# Side-chain changes in a minibinder against a Novel toxin 10 domain-containing protein

The binder covers a surface of strands and neighbouring loops, where nonpolar side chains lie among charged groups and exposed backbone. This surface belongs to a Novel toxin 10 domain-containing protein from Pseudomonadota, and the 65-residue minibinder meets it with two helices and adjoining loops. All structures and effects on binding described here come from computation, not experiment.

Target sequence: MTKSELPSTLVRVVTGDVDLTTLGAPGAIDFFVTTPESIVEMNSLEISKALAIPESSTGYTIIEFSAPKSGIASPVFRSNPGFVGKGITAGGASEFVIPNQPIPLGAIIRKVR

Starting binder sequence: MSEKEKKKYRKIFLKFAKEQLKLNKGKVTAKDVVERFWNYNPIVDFKKLEKELIKDFDKLVKLIQ

Co-folded model of the target and the binder:
Amino acid sequence: MTKSELPSTLVRVVTGDVDLTTLGAPGAIDFFVTTPESIVEMNSLEISKALAIPESSTGYTIIEFSAPKSGIASPVFRSNPGFVGKGITAGGASEFVIPNQPIPLGAIIRKVR
Amino acid sequence: MSEKEKKKYRKIFLKFAKEQLKLNKGKVTAKDVVERFWNYNPIVDFKKLEKELIKDFDKLVKLIQ
Repeated sequence: MTKSELPSTLVRVVTGDVDLTTLGAPGAIDFFVTTPESIVEMNSLEISKALAIPESSTGYTIIEFSAPKSGIASPVFRSNPGFVGKGITAGGASEFVIPNQPIPLGAIIRKVR
Repeated sequence: MSEKEKKKYRKIFLKFAKEQLKLNKGKVTAKDVVERFWNYNPIVDFKKLEKELIKDFDKLVKLIQ
């Protein structure tokens, strides 16, 4: 079984003024994630460009957690205003879809402005 | 969700939608933009707002053509 292309760590990004009890939106089946490498040492402007989303005046909340062993999919035809194929946004960030779930124990939560 | 909160998110959505249209040179659907907006702005009662956002997007597309 080949798993060399699957990330071991995922990052959930949301606008800075949203409180979550689950990784995805309440009631959502799944949600979008990126990888730590895709946003490493970026400020909020750089993150907005990497994820192909508009700037947030409240910055972003970043939730870093261990990738699940299965259920990681490509958002190829979903929310693809900035998607150029193989799970990469127009800004060059990796983007995946995983099933909604509670915020995992041990997740690291940080804020970026 | 209050009407004040709906108004707030509709304004944020319009800014988001304009940037998504510019990024994709107009080659984007209302459904995809609204879904991406919800993903990054995961508010609790989004379903109550979804239809209005789709209408807002469609109006925006007509205005900028």

Each step changes the binder and is compared with the parent sequence, the best design up to that point.

## 1. Glu19Ile, Arg36Tyr and Asn39Val

Glu19, in helix 1, grazes target Ile53 and Pro54. In helix 2, Arg36 hydrogen-bonds to the backbone of target Leu51, rests on Pro81 and pairs with Glu95, while Asn39 hydrogen-bonds to target Arg12 and the Phe32 backbone.

The combination is predicted to be strongly deleterious. No reliable binding geometry emerges. Losing several polar interactions at once may be responsible, but no single change can be blamed.

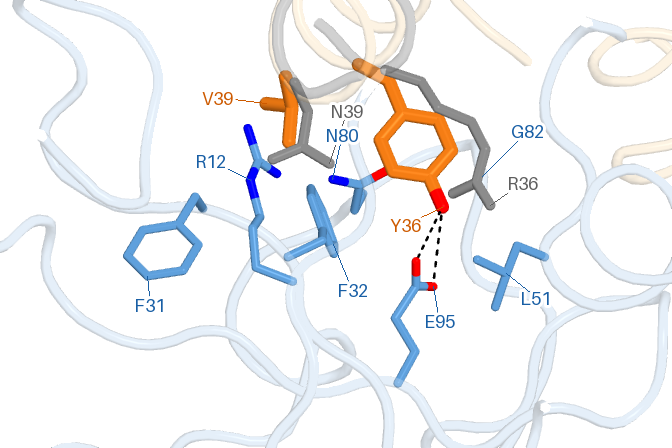
Arg36Tyr and Asn39Val near target Arg12, Phe32, Leu51 and Glu95, with old side chains in gray, new ones in orange and target residues in blue. Throughout, dashed lines are the polar contacts of just the one model drawn; the text counts only contacts that most of the models share.

## 2. Phe16Ser, Glu35Gln and Arg36Gln

Phe16, in helix 1, lies against target Ile53 and Pro54. In helix 2, Glu35 and Arg36 form salt bridges with target Arg78 and Glu95, respectively.

Predicted affinity is essentially unchanged. Ser16 retains Pro54, Gln35 only brushes Arg78, and Gln36 keeps just its Pro81 contact. The contacts do not explain why these losses cost so little.

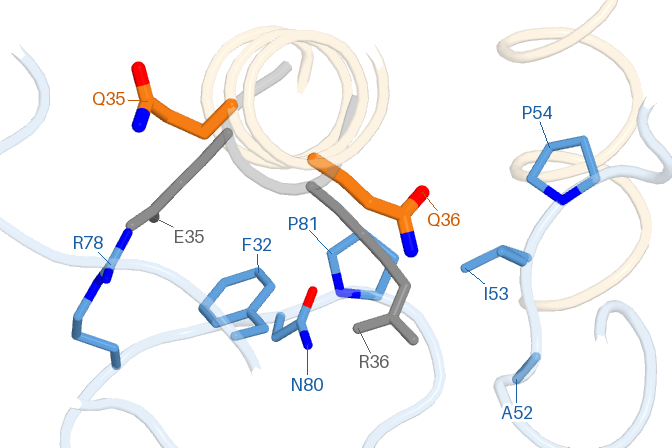
Arg36Gln and Glu35Gln with target Ala52, Arg78 and Pro81.

## 3. Asn39Glu

Asn39 packs against target Phe32 and hydrogen-bonds to its backbone and to Arg12.

This change is predicted to be neutral. Glu39 keeps the Phe32 packing and its own backbone bond to Arg12, but trades the side-chain hydrogen bonds for a salt bridge with target Arg78. Binder Arg36 also reaches the backbone of target Ala52. Gains and losses plausibly cancel.

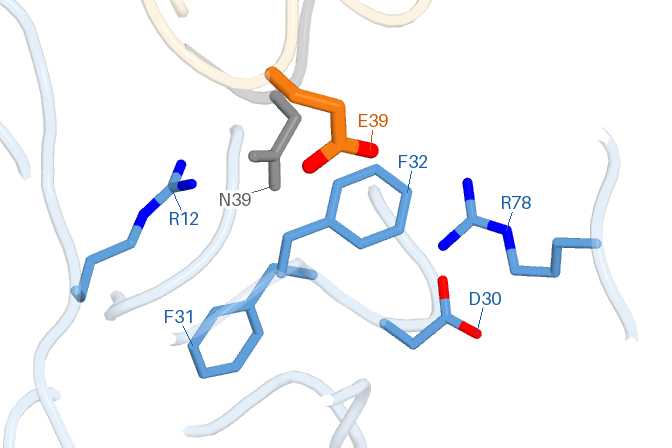
Asn39Glu with target Arg12, Phe32 and Arg78.

## 4. Val28Phe, Trp38Asn and Asn39Asp

Val28, in the loop between the helices, touches target Pro81. Trp38, in helix 2, covers target Ala25 and Ala28, and Asn39 bonds to Arg12 and Phe32.

In silico, the variant matches the parent sequence. Phe28 stays on Pro81, while Asn38 hardly reaches Ala25. Asp39 preserves the bond to the Phe32 backbone and forms a salt bridge with Arg12, and binder Arg36 gains hydrogen bonds to target Ala52 and Asn80. These additions may offset the missing indole ring.

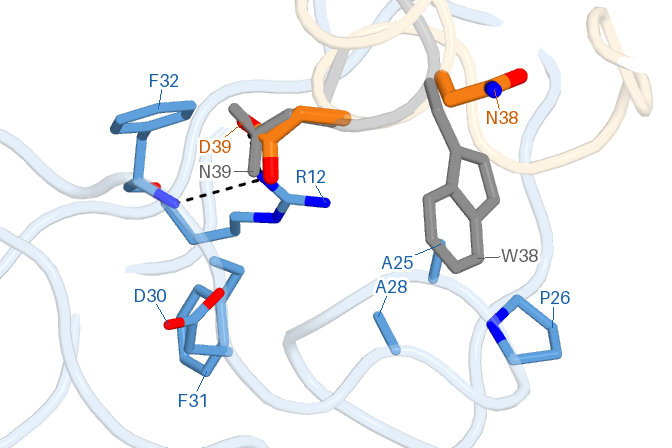
Asn39Asp and Trp38Asn with target Arg12, Ala25, Ala28 and Phe32.

## 5. Gln20His

Gln20, in helix 1, hydrogen-bonds to the backbone of target Ala52 and contacts Pro81.

The predicted effect is neutral. His20 merely skims Ala52, and binder Arg36 loses its bond to target Leu51. Neither hydrogen bond appears essential in this parent sequence.

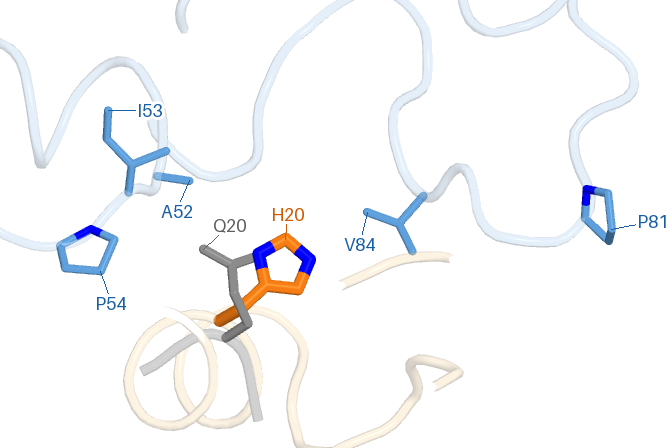
Gln20His with target Ala52 and Pro81.

## 6. Gln20Glu

Here an acid replaces the amide that bonds to the backbone of target Ala52.

Computed affinity stays about level. Glu20 loses the hydrogen bond and the contact with target Pro81, which suggests that the glutamine contributes little through either.

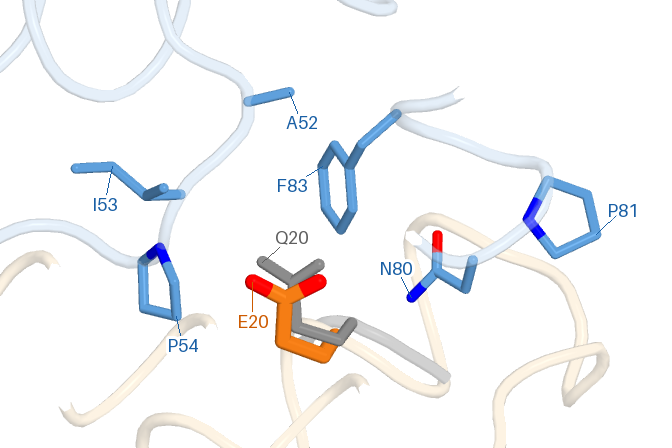
Gln20Glu with target Ala52, Asn80 and Pro81.

## 7. Asn39Glu, Tyr40Leu and Pro42Ser

Asn39 bonds to target Arg12 and Phe32. Tyr40, at the end of helix 2, sits against target Val13, Phe32 and Ile53 and hydrogen-bonds to Glu95 and, backbone to backbone, to Thr15. Pro42, in the following loop, nestles among target Val14, Val18, Leu20 and Ala25.

The variant underperforms severely in silico, and its placement on the target is uncertain. Since Asn39Glu alone is tolerated, suspicion falls on the reduced nonpolar bulk at 40 and 42, or on the combination.

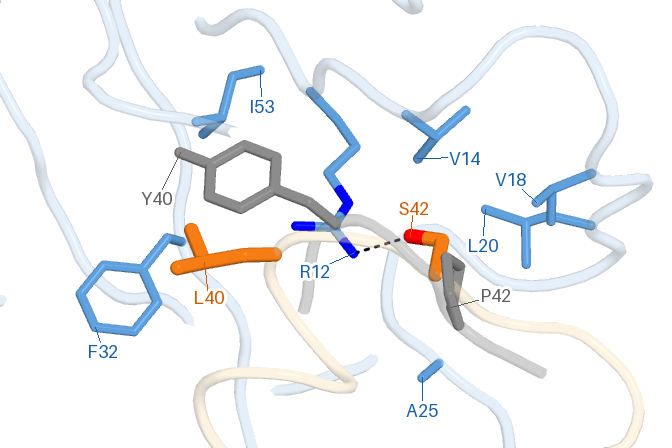
Tyr40Leu and Pro42Ser with target Val14, Val18, Leu20, Phe32 and Ile53.

## 8. Tyr40Ile

The Tyr40 ring contacts target Val13, Phe32 and Ile53, and its hydroxyl bonds to Glu95.

Isoleucine is predicted to be neutral here. It gives up Val13, Phe32 and Glu95, but keeps the backbone bond to target Thr15 and packs against Ile53 and Pro54. That alternative packing may suffice in this parent sequence.

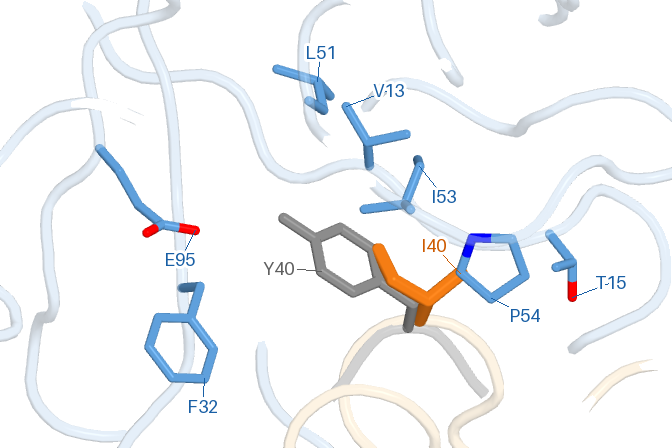
Tyr40Ile with target Val13, Thr15, Phe32, Ile53, Pro54 and Glu95.

## 9. Glu35Gln

Glu35 forms a salt bridge with target Arg78.

Removing its charge leaves predicted affinity much the same. Gln35 makes no lasting contact with the target, so the salt bridge seems to be worth little, in agreement with step 2.

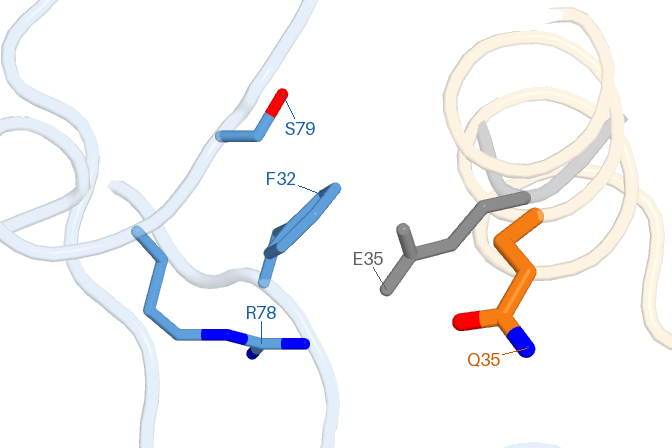
Glu35Gln with target Phe32, Arg78 and Ser79.

## 10. Asn24Tyr

Asn24, at the end of helix 1, lies barely within reach of target Asn80, Pro81 and Gly82.

The change is predicted to be beneficial, and the variant becomes the parent sequence. Tyr24 packs against target Gly82 and Ala90, whose small size probably lets a flat ring approach closely. Binder Arg36 gains a bond to the backbone of target Ala52, although binder Glu19 now lies near the like-charged target Glu55.

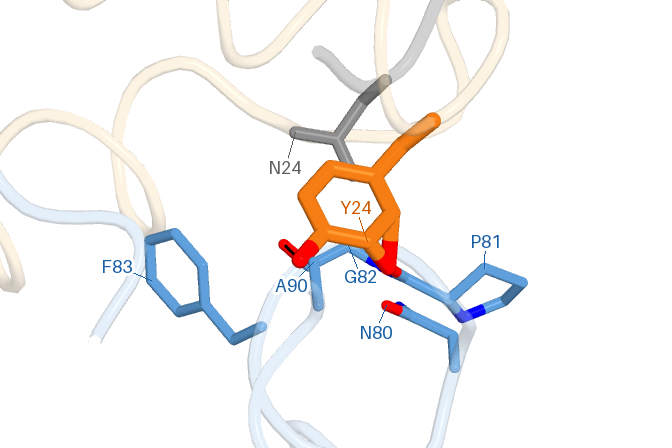
Asn24Tyr with target Pro81, Gly82 and Ala90.

## 11. Gln20Ile

In the current parent sequence, Gln20 still hydrogen-bonds to the backbone of target Ala52.

Predicted affinity is lower. Ile20 scarcely touches Ala52. Binder Leu23 gains packing on that residue, but the salt bridges from binder Lys8 and Lys15 to target Asp17 and Glu55 disappear. Histidine and glutamate lose the Ala52 bond without penalty in the earlier parent, so the cost more likely reflects a shift of helix 1 around the branched side chain.

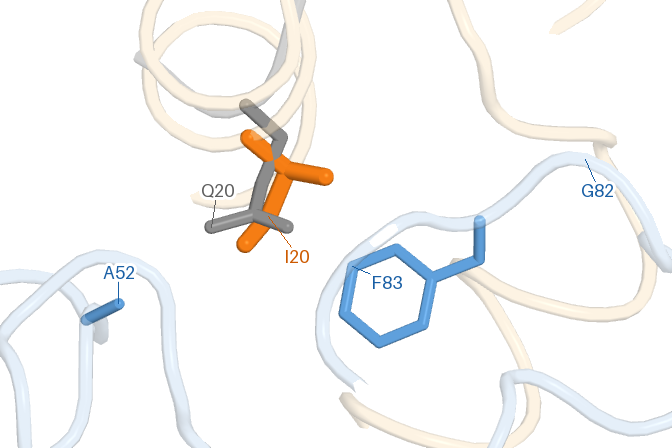
Gln20Ile with target Ala52, Gly82 and Phe83.

## 12. Glu19Lys, Glu35Arg and Asn41Val

Glu19 sits near target Glu55. Glu35 pairs with target Arg78 but is also close to the acidic Asp30. Asn41, in the loop after helix 2, lightly touches target Thr15 and Pro54.

This variant outperforms the parent sequence in silico, and all three changes are carried forward. Lys19 forms a salt bridge with Glu55, Arg35 forms one with Asp30 and lies against target Phe32, and Val41 packs on Pro54. Binder Tyr9 also gains a hydrogen bond to target Asp17. Turning repulsion into attraction and adding nonpolar contact could both help, though their shares cannot be separated.

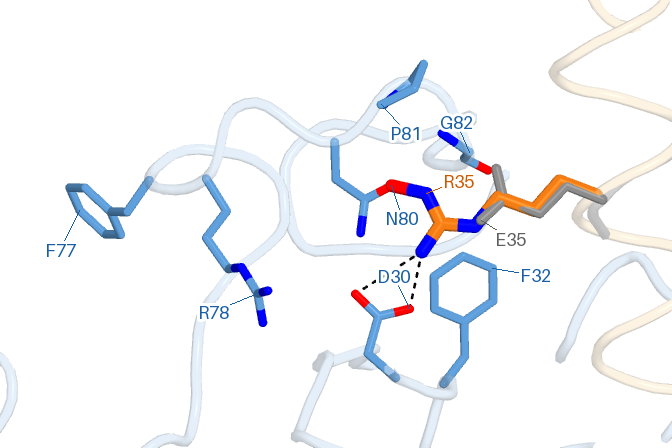
Glu35Arg with target Asp30, Phe32 and Arg78.

## 13. Lys15Leu

Lys15, in helix 1, forms a salt bridge with target Glu55.

The substitution is predicted to be neutral. Leu15 has no persistent target contact. Binder Lys19 also pairs with Glu55, which may make Lys15 redundant.

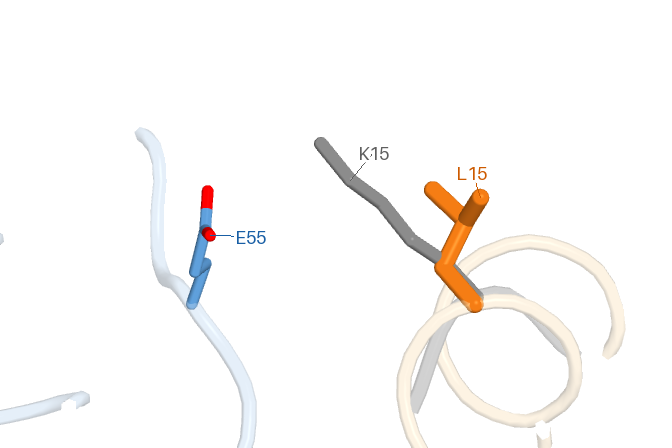
Lys15Leu with target Glu55.

## 14. Pro42Met

Pro42 occupies the nonpolar patch formed by target Val14, Val18, Leu20 and Ala25.

Predicted affinity is far lower. Met42 loses Val18 and reaches target Gly24, the binder shifts, and its Lys8 and Tyr9 release target Asp17. The patch probably suits a compact ring that also stiffens the loop, a reading consistent with the serine variant of step 7.

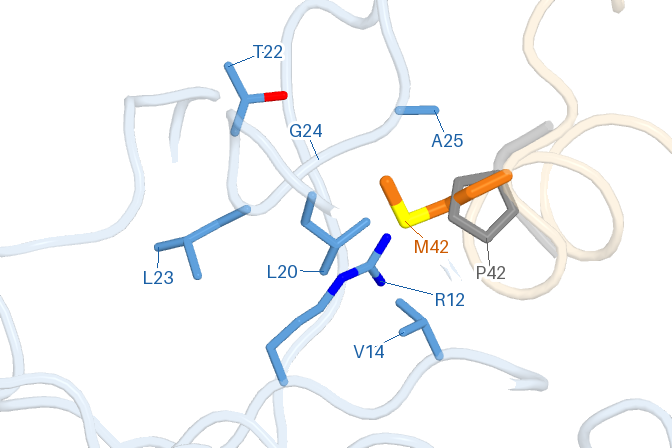
Pro42Met with target Val14, Leu20, Gly24 and Ala25.

## 15. Tyr40Ile

The change from step 8 is now made in the current parent sequence, where Tyr40 again engages target Val13, Thr15, Phe32, Ile53 and Glu95.

This time it is predicted to be strongly deleterious. Ile40 makes the same contacts as before, but binder Lys8 and Tyr9 lose target Asp17, and binder Arg36 loses target Leu51. The local contacts do not explain the difference. Tyrosine may support a binding geometry on which the newer interactions depend.

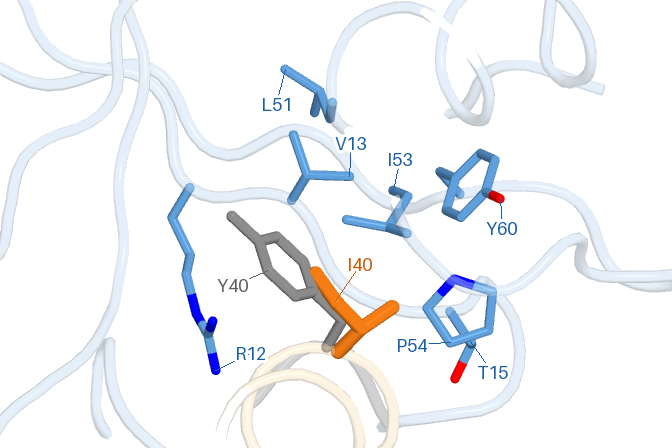
Tyr40Ile with target Val13, Thr15, Leu51, Ile53 and Pro54.

## 16. Lys8Asn, Lys19Arg and Arg36Gln

In helix 1, Lys8 and Lys19 pair with target Asp17 and Glu55, respectively. Arg36 pairs with target Glu95 and bonds to the backbones of Leu51 and Ala52.

The variant underperforms by a wide margin in silico. No dependable complex is modelled. Removing two positive charges that face acidic residues is a plausible cause, but Arg36Gln is tolerated in step 2, and none of the changes is tested alone.

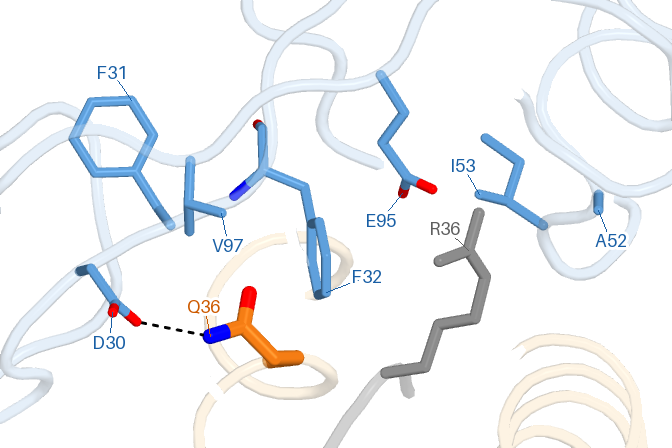
Arg36Gln with target Ala52, Ile53 and Glu95.

## 17. Lys31Phe

Lys31, in helix 2, has no stable contact with the target.

A neutral effect is predicted. Phe31 likewise finds no partner, so its added nonpolar surface presumably goes unused.

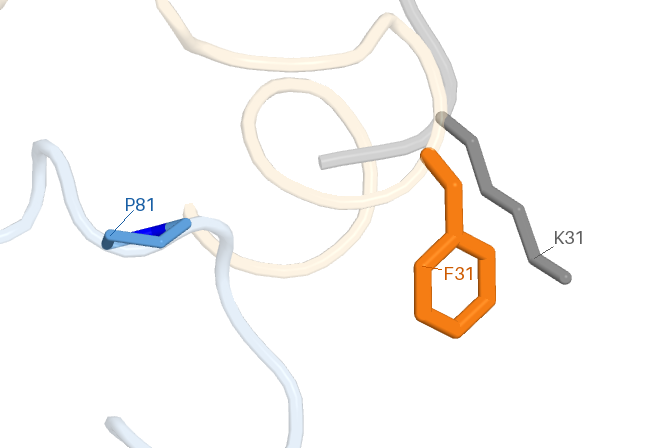
Lys31Phe with target Pro81.

## 18. Trp38Met

Trp38 lies across target Ala25 and Ala28.

With methionine, computed affinity is much lower. Met38 holds neither contact, and a new hydrogen bond from binder Asp32 to target Asn80 does not make up the loss. The broad indole probably covers this loop better than a flexible chain can. Trp38Asn is tolerated in step 4, but in an earlier parent and alongside changes that may compensate.

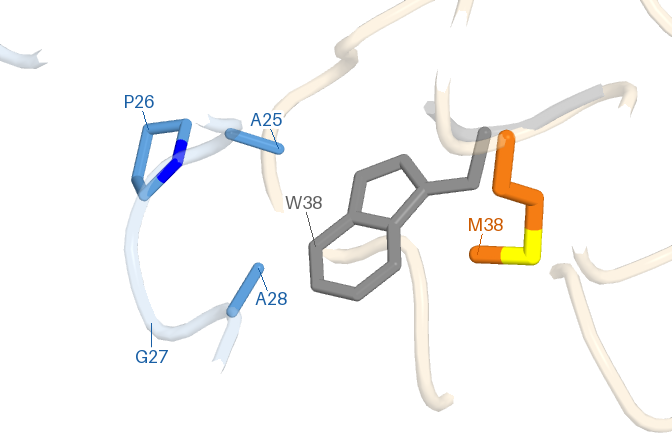
Trp38Met with target Ala25, Pro26, Gly27 and Ala28.

## The resulting design

The best design is that of step 12, carrying Glu19Lys, Asn24Tyr, Glu35Arg and Asn41Val. It far outperforms the starting binder in silico, and its interface is modelled with confidence. Tyr24 is not among its steady contacts, so the packing seen in step 10 may not persist.

Final binder sequence: MSEKEKKKYRKIFLKFAKKQLKLYKGKVTAKDVVRRFWNYVPIVDFKKLEKELIKDFDKLVKLIQ

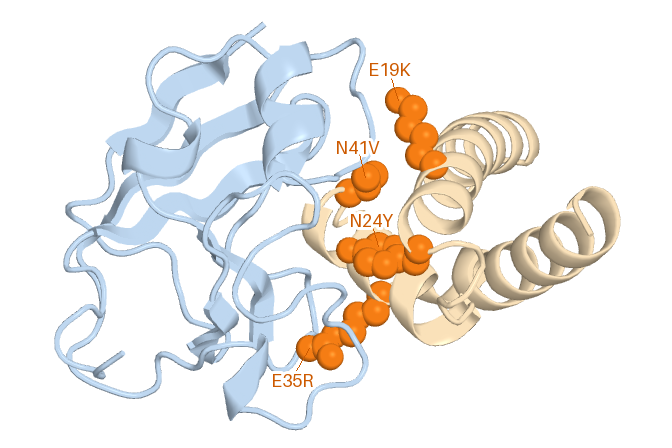
The final complex, with the target in pale blue, the binder in pale orange and side chains that differ from the start as orange spheres.

## What the predictions favor

The interface centres on the end of binder helix 2 and the following loop. The predictions favor tryptophan at 38 over target Ala25 and Ala28, tyrosine at 40 against Val13, Phe32 and Ile53, and proline at 42 in the patch around Val14, Val18 and Leu20. Position 39 accepts asparagine, aspartate or glutamate, polar residues that keep the backbone bond to target Arg12.

Around this core, the favored design offers positive side chains to the target's acids: Lys8 to Asp17, Lys19 to Glu55, Arg35 to Asp30 and Arg36 to Glu95. It also places Val41 on target Pro54. Support for these comes from combined changes, whereas tyrosine at 24 is predicted to help on its own. Binder positions 15 and 31 appear permissive.

The predictions argue against methionine at 38 or 42, isoleucine at 20 or 40, and removing several polar contacts together without rechecking the complex. As position 40 shows, a change that is neutral in one parent sequence can be strongly deleterious in silico in another.